Interviewer: The target is ribosomal protein S18 acetylase RimI, from Microbacteriaceae: MPRPGLVIRTTREDDWRAMRELRLEMLRDTPIAFGDTLERALGYGETEWRIRARRGEANEQTLIVAIDGDRWVGTMGCYVPDLSTGPLLVGVYVSPDRRGEQAGVTRALLTEIERWAGERSDRLRLEVHEDNPRARRFYEKLGFAYTGHSRPYELEPGGLELEMEKRLR

The starting minibinder is: MELTNDEVLERVFAAMRDLGIDPNLYVLAKDDGPSSADGDPDALVFRVLGISPDDPAFQELARRLREELGFEFEADNGPRWVRRR

In silico complex, binder last:
């Protein structure tokens, strides 16, 4: 159950400053979980942050944020890389002090992502680094299961991104 | 005379607007970071989804990306535009 005052909504271009703050937090907290680096993100300019924030306004993708008071405390995104594989969940992050069942942030974000994805497919996919057992267990608890597919992790040789999926009704 | 990534992106979106291409069709390749152009942290990588490659506006955008902004189109493993450095 989400906390009173928790807002779940799509992002807008004018959110770019708050987007930047949350993304820098994400990259400091869980650097291996994302295909970007803190060093790279610190170099992005306003135009790049506005582009990232505008994703919540698009039809071909979405970006959802959880806001507690004035603070952005979590995010999830989704897009469809191709019709045969369907919607791909990306950019999953919840601030450490808002994790867990009591806070309700993860479930609130995922509910909106599943609604968006369910309009487009009967399943939702994601990729998780094989050496990230916390994230793997997290997604298993949310109902994702391994498909058996994997691909090389782009930033380090020898690592794999594992595909998981969740059936949507 | 080197453009910053922001200046390049501004020119990409200016070209899209000039050609009547909805800027929301611009999608980051591998959404959460560089779908790395060989691990290059300075590379710009993106896709344009929802428009036909045969559309004359898209063809002119592609020409400008390649000839004016130094992008290359990569077809393998998810078609995308890449500008290194």
């Amino acid at each position: 159950m989400p906390r009173p005052g928790l807002v779940i909504r799509t992002t807008r271009e004018d959110d770019w400053r708050a987007m930047r703050e949350l993304r820098l937090e994400m990259l400091r907290d869980t650097p291996i979980a994302f295909g970007d680096t803190l060093e790279r993100a610190l170099g992005y300019g306003e135009t790049e942050w506005r582009i990232r924030a505008r994703r919540g306004e698009a039809n071909e993708q979405t970006l959802i944020v959880a806001i507690d008071g004035d603070r952005w405390v979590g995010t999830m995104g989704c897009y469809v890389p191709d019709l045969s594989t369907g919607p791909l969940l990306v950019g999953v992050y919840v601030s450490p002090d808002r994790r867990g069942e009591q806070a309700g942030v993860t479930r609130a974000l995922l509910t909106e992502i599943e609604r968006w994805a369910g309009e487009r497919s009967d399943r939702l996919r994601l990729e998780v680094h094989e050496d990230n057992p916390r994230a793997r267990r997290f997604y298993e608890k949310l109902g994702f299961a391994y498909t058996g597919h994997s691909r090389p992790y782009e930033l380090e040789p020898g690592g794999l991104e594992l595909e998981m999926e969740k059936r949507l009704r | 005379m080197e453009l910053t990534n922001d200046e390049v992106l501004e020119r990409v979106f200016a070209a899209m607007r000039d050609l009547g291409i909805d800027p929301n069709l611009y999608v980051l390749a591998k959404d959460d970071g560089p779908s790395s152009a060989d691990g290059d942290p300075d590379a710009l990588v993106f896709r344009v989804l929802g428009i036909s490659p045969d559309d004359p506006a898209f063809q002119e955008l592609a020409r400008r990306l390649r000839e004016e902004l130094g992008f290359e189109f990569e077809a393998d493993n998810g078609p995308r535009w890449v500008r290194r450095r």

Designer: All structures and outcomes here come from computation, not from experiment.

Interviewer: In the model, do the binder swaps L25H and P41D tighten or loosen the complex?

Designer: They loosen it, so the starting design remains the parent, our best so far. Its loop residue L25 rests against target E60, and P41 grazes target R40. The variant cannot be placed reliably, so neither swap can be singled out.

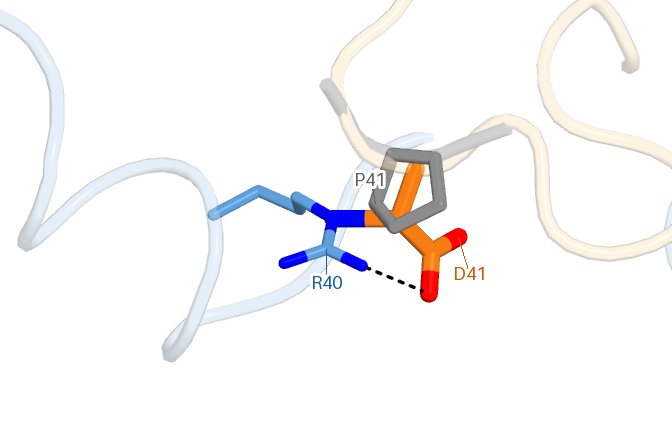
Binder swap P41D near target R40, with the old side chain gray, the new one orange and the target blue. These views use one predicted model apiece and draw its polar contacts as dashes; the text follows the consensus of the predictions, so the two can differ.

Interviewer: Would K30Y be preferred over the parent?

Designer: No, neither is predicted to bind better, so the parent stays. The loop lysine forms a salt bridge with target E127 but sits near positive R151. Tyrosine lies against target R52 instead. Losing an attraction and a repulsion may even out.

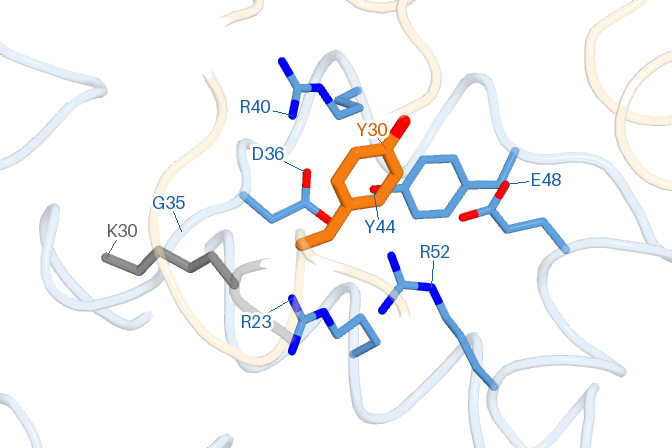
K30Y, with the old binder overlaid on the new pose, near target R40, E48 and R52.

Interviewer: What is the predicted effect of D31T with L49M?

Designer: None, and neither is kept. Threonine gives up the aspartate's salt bridge to target R55, while methionine settles against target E60 where leucine only brushed V80. The loss and gain might offset each other.

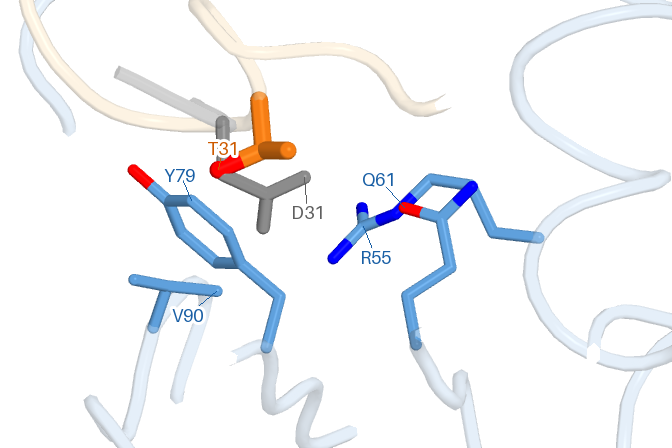
D31T among target R55, Q61, Y79 and V90.

Interviewer: Would you expect G33H to loosen the binder's hold?

Designer: No, the modelled hold is about the same, so glycine stays. It skims target G35 and D36, and histidine merely skims L88, so neither seems to contribute much.

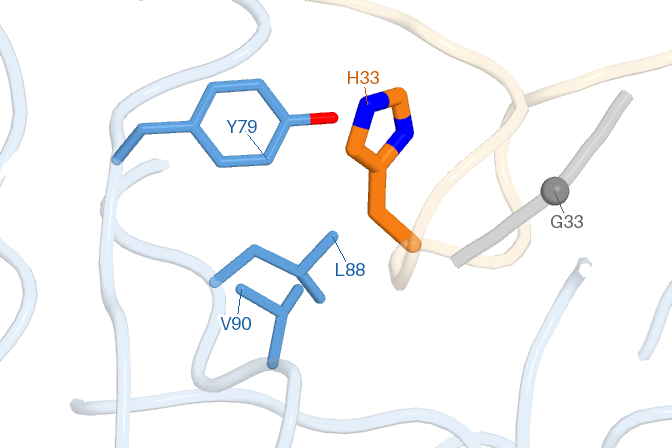
G33H, with the old binder overlaid on the new pose, near target Y79, L88 and V90.

Interviewer: Does L25N with K30Y tighten or loosen the modelled complex?

Designer: It tightens it, and this becomes the parent. N25 still meets target E60, Y30 lies against target R40, and binder N24 and L49 gain contacts with target Q61. Since K30Y alone made little difference, I infer that asparagine matters, possibly in concert with the tyrosine.

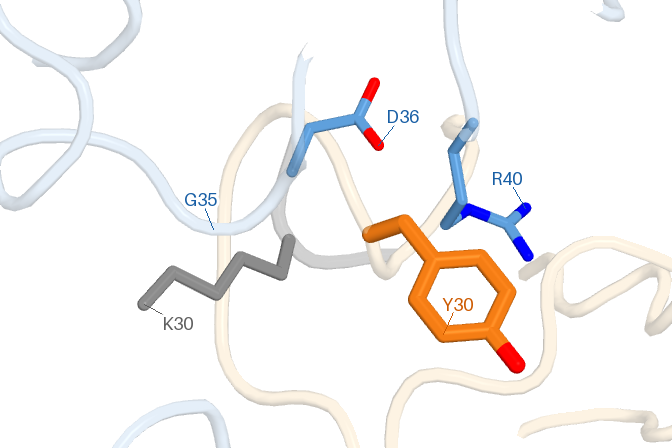
K30Y, with the old binder overlaid on the new pose, near target G35, D36 and R40.

Interviewer: Would F13L with Y30S be preferred over this parent?

Designer: Yes, it is predicted to bind better, and both carry forward. On the first helix, leucine covers target I51 as phenylalanine did. S30 trades the tyrosine's contact with target R40 for one with D36, and hydrogen-bonds to R52 and, through its backbone, R23. A small polar residue plausibly suits these charged neighbors, though this step doesn't separate the swaps.

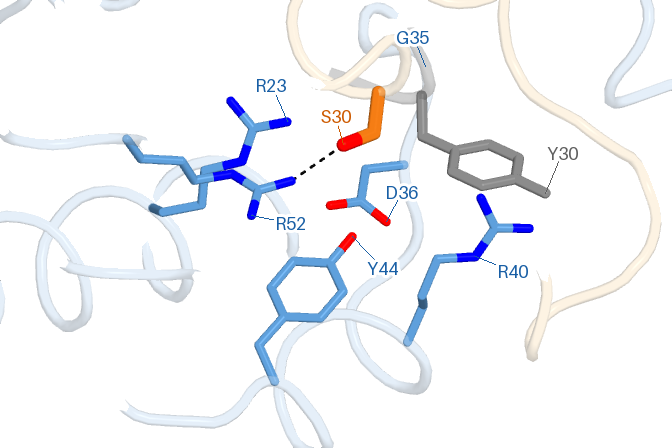
Y30S among target R23, D36, R40 and R52.

Interviewer: A verdict on the predicted effect of S30F with P34D?

Designer: Decline, so the parent stays. Phenylalanine loses the serine's hydrogen bonds and lies against target E48, I51 and R52. D34 replaces proline's packing against target Y153 and E161 with a negative charge near E154. The binder also shifts, and its N24 loses a hydrogen bond to target R54. Either swap could be responsible.

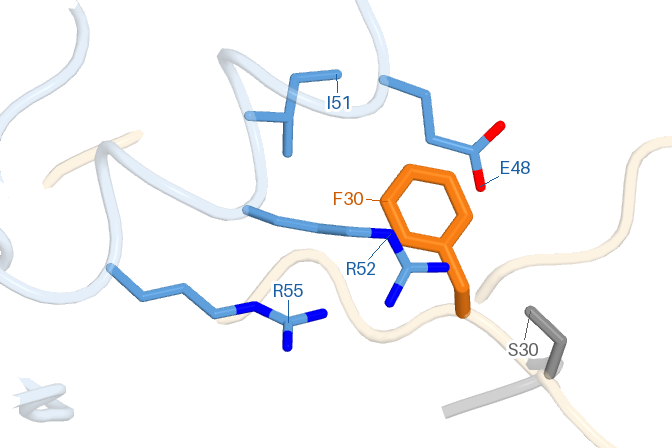
S30F, with the old binder overlaid on the new pose, near target E48, I51, R52 and R55.

Interviewer: Would you expect G50R with N77M to loosen the hold?

Designer: No, the predicted hold hardly changes, and neither is kept. Arginine forms a salt bridge with target E60, which glycine scarcely reached. Methionine exchanges a hydrogen bond to target E154 for packing against R151 and E154. Binder N25 loses its contact with E60, so gains and losses may balance.

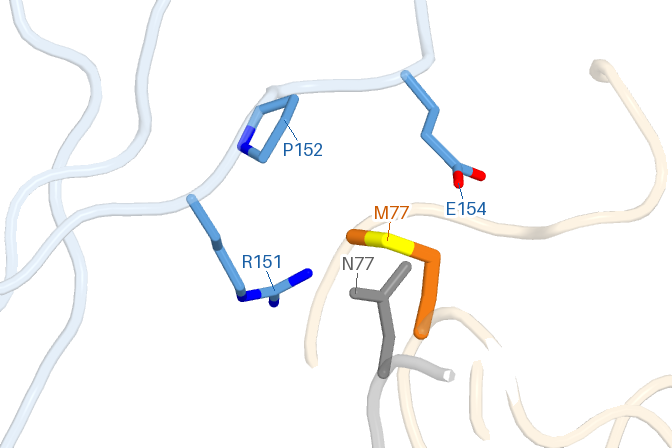
N77M beside target R151, P152 and E154.

Interviewer: In the model, does A37E with D38L tighten or loosen the complex?

Designer: Neither, so the parent stands. Loop position 37 has no lasting target contact with either side chain. L38 reaches target R40, where aspartate had no steady partner, but binder P34 loses touch with target E161. A new contact need not mean a net gain.

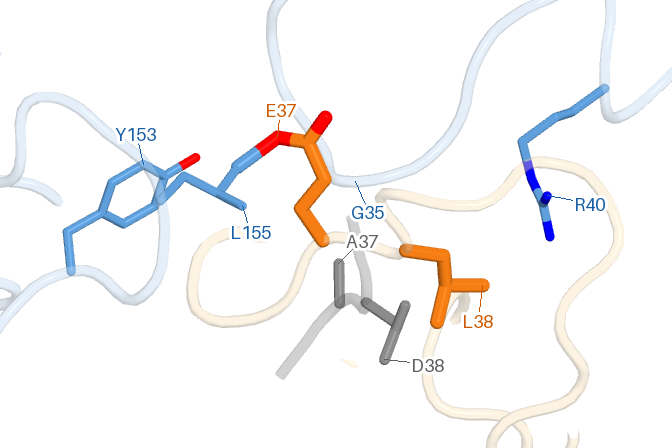
D38L and A37E near target G35, R40, Y153 and L155.

Interviewer: Would L9R with L28M be preferred?

Designer: No, the parent is predicted to bind better and stays. R9 keeps leucine's contacts with target E48 and I51 and adds a salt bridge to E48. M28 also keeps those two partners but exchanges target R52 for Y44. Meanwhile, binder D6 loses its hydrogen bonds to the backbone of target E46 and T47. That may outweigh the new bridge, whichever swap causes it.

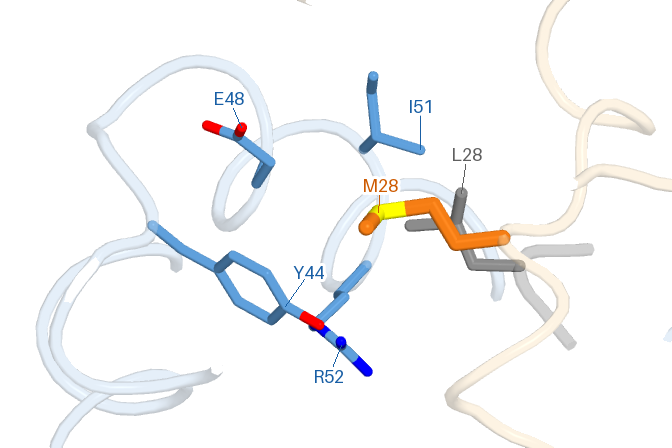
L28M among target Y44, E48, I51 and R52.

Interviewer: What effect does R80Y have on predicted binding?

Designer: None, so arginine stays. Its salt bridge with target E154 disappears, and tyrosine only grazes target Y79. That bridge appears dispensable.

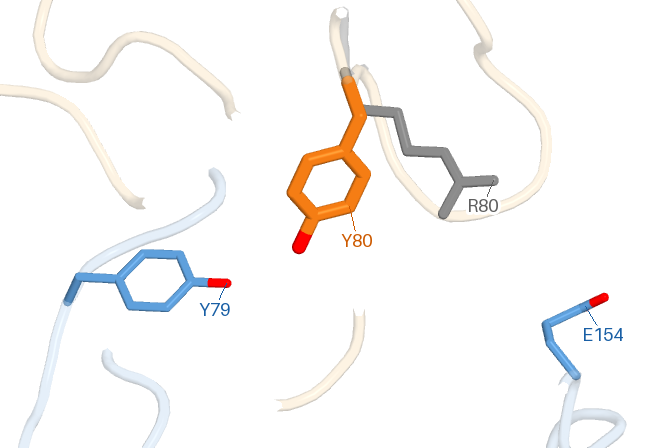
R80Y near target Y79 and E154.

Interviewer: Would you expect Y26W to loosen the hold?

Designer: No, it tightens the predicted hold and joins the parent. On the first strand, both residues lean on target I51 and make a backbone hydrogen bond to Q61. The gains lie nearby: binder N25, A29 and S30 add hydrogen bonds to target N59, R52 and R23, respectively. Tryptophan may help indirectly by reseating this stretch.

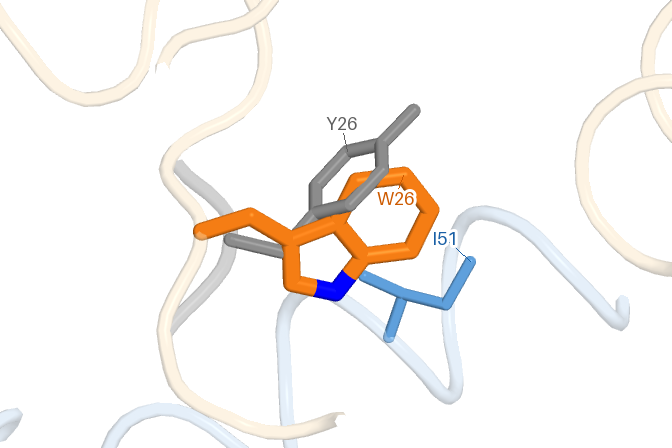
Y26W beside target I51.

Interviewer: Does G33N with R47M tighten or loosen the computed complex?

Designer: It loosens it, so both are dropped. Asparagine gains a hydrogen bond to target Y79, while methionine gives up arginine's bond to that tyrosine and rests against target P81. Binder S30 and D31 also lose a hydrogen bond and a salt bridge to target R23. Disturbing that polar network may be the cost.

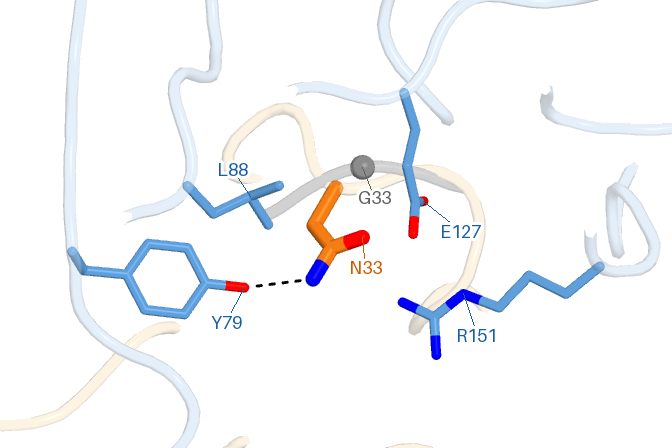
G33N among target Y79, L88, E127 and R151.

Interviewer: Would W26L with D32A be preferred over the parent?

Designer: Yes, it is predicted to bind better and becomes the parent. L26 loses the contact with target I51 but keeps the backbone bond to Q61. A32 still sits against target Y79, now hydrogen-bonding through its backbone. The three bonds gained with tryptophan go, but binder S35 and G39 gain backbone bonds to target E127 and R40. Removing the aspartate may let the loop settle, though neither swap is tested alone.

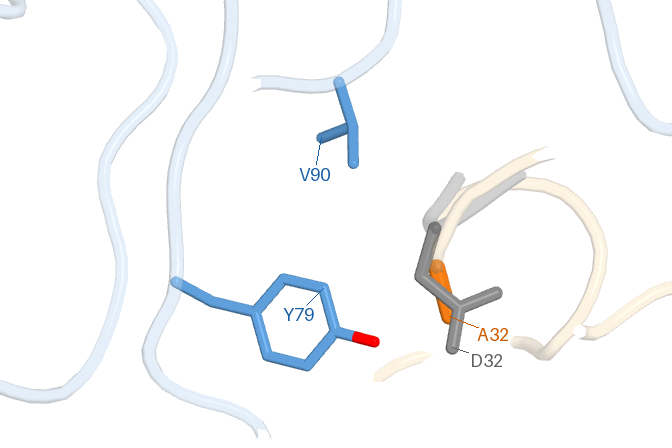
D32A beside target Y79 and V90.

Interviewer: A verdict on the predicted effect of V27M with L49P?

Designer: None, and the parent stays. Methionine lies against target Q61 and Y79, where valine hardly reached Q61. Proline keeps leucine's contacts with target E60 and Y79 but loses Q61. The pair may simply redistribute packing over one patch.

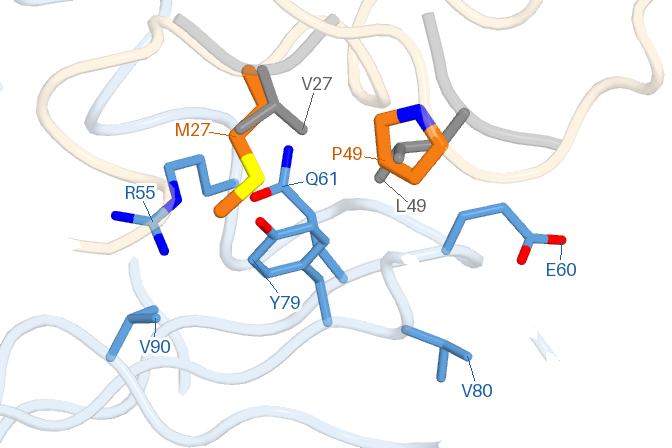
L49P and V27M near target E60, Q61 and Y79.

Interviewer: Would you expect L28Y to loosen the hold?

Designer: No, the modelled hold is much the same, so leucine stays. Both side chains meet target E48, I51 and R52, and the larger ring brings no evident benefit.

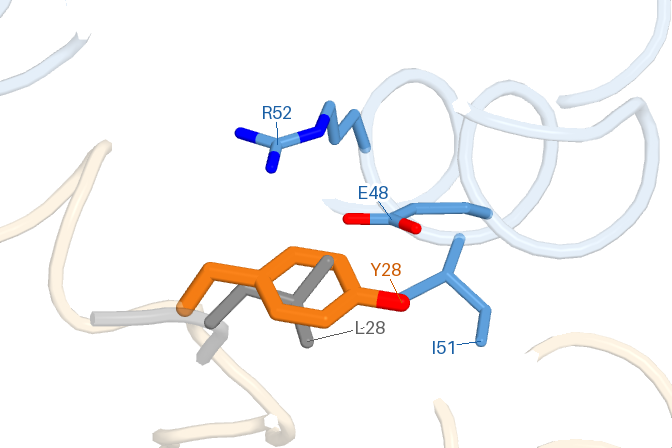
L28Y against target E48, I51 and R52.

Interviewer: Which design ranks best overall?

Designer: The one carrying F13L, L25N, Y26L, K30S and D32A. It is predicted to bind far better than the start, with a confidently modelled interface.

Its sequence is: MELTNDEVLERVLAAMRDLGIDPNNLVLASDAGPSSADGDPDALVFRVLGISPDDPAFQELARRLREELGFEFEADNGPRWVRRR

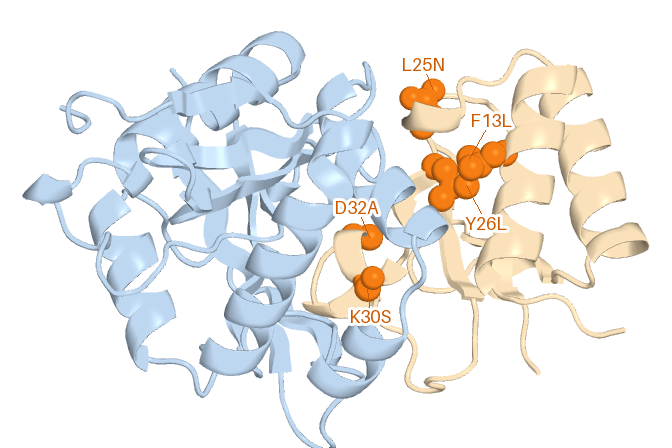
The whole final complex, with the target pale blue, the binder pale orange and side chains that differ from the start as orange spheres.

Interviewer: What does this target want from a binder?

Designer: The predictions favor hydrophobic side chains around target I51, supplied by binder L9, L13 and L28, with no need for aromatic rings. Beside them, binder D6 hydrogen-bonds to the backbone at the start of that target helix, a natural place for aspartate.

Elsewhere they favor polar contacts. A small S30 and an acidic D31 engage the target's cluster of R23, R52 and R55, although threonine at 31 was tolerated in an early pair. Binder N24 bonds to target R54, N25 and L49 meet target E60, and binder R47 bonds to target Y79. The binder's backbone does much of the rest, at 24 and 26 with target Q61, at 32 with Y79, at 35 with E127 and at 38 and 39 with R40. Leucine suffices at 26, and alanine at 32.

The predictions disfavor changes that dislodge binder D6, strip bonds from S30 and D31, or put an acid at 34 beside target E154, though each warning comes from paired swaps. An added salt bridge is no assurance of gain, so judge each swap by what happens to the contacts around it as well.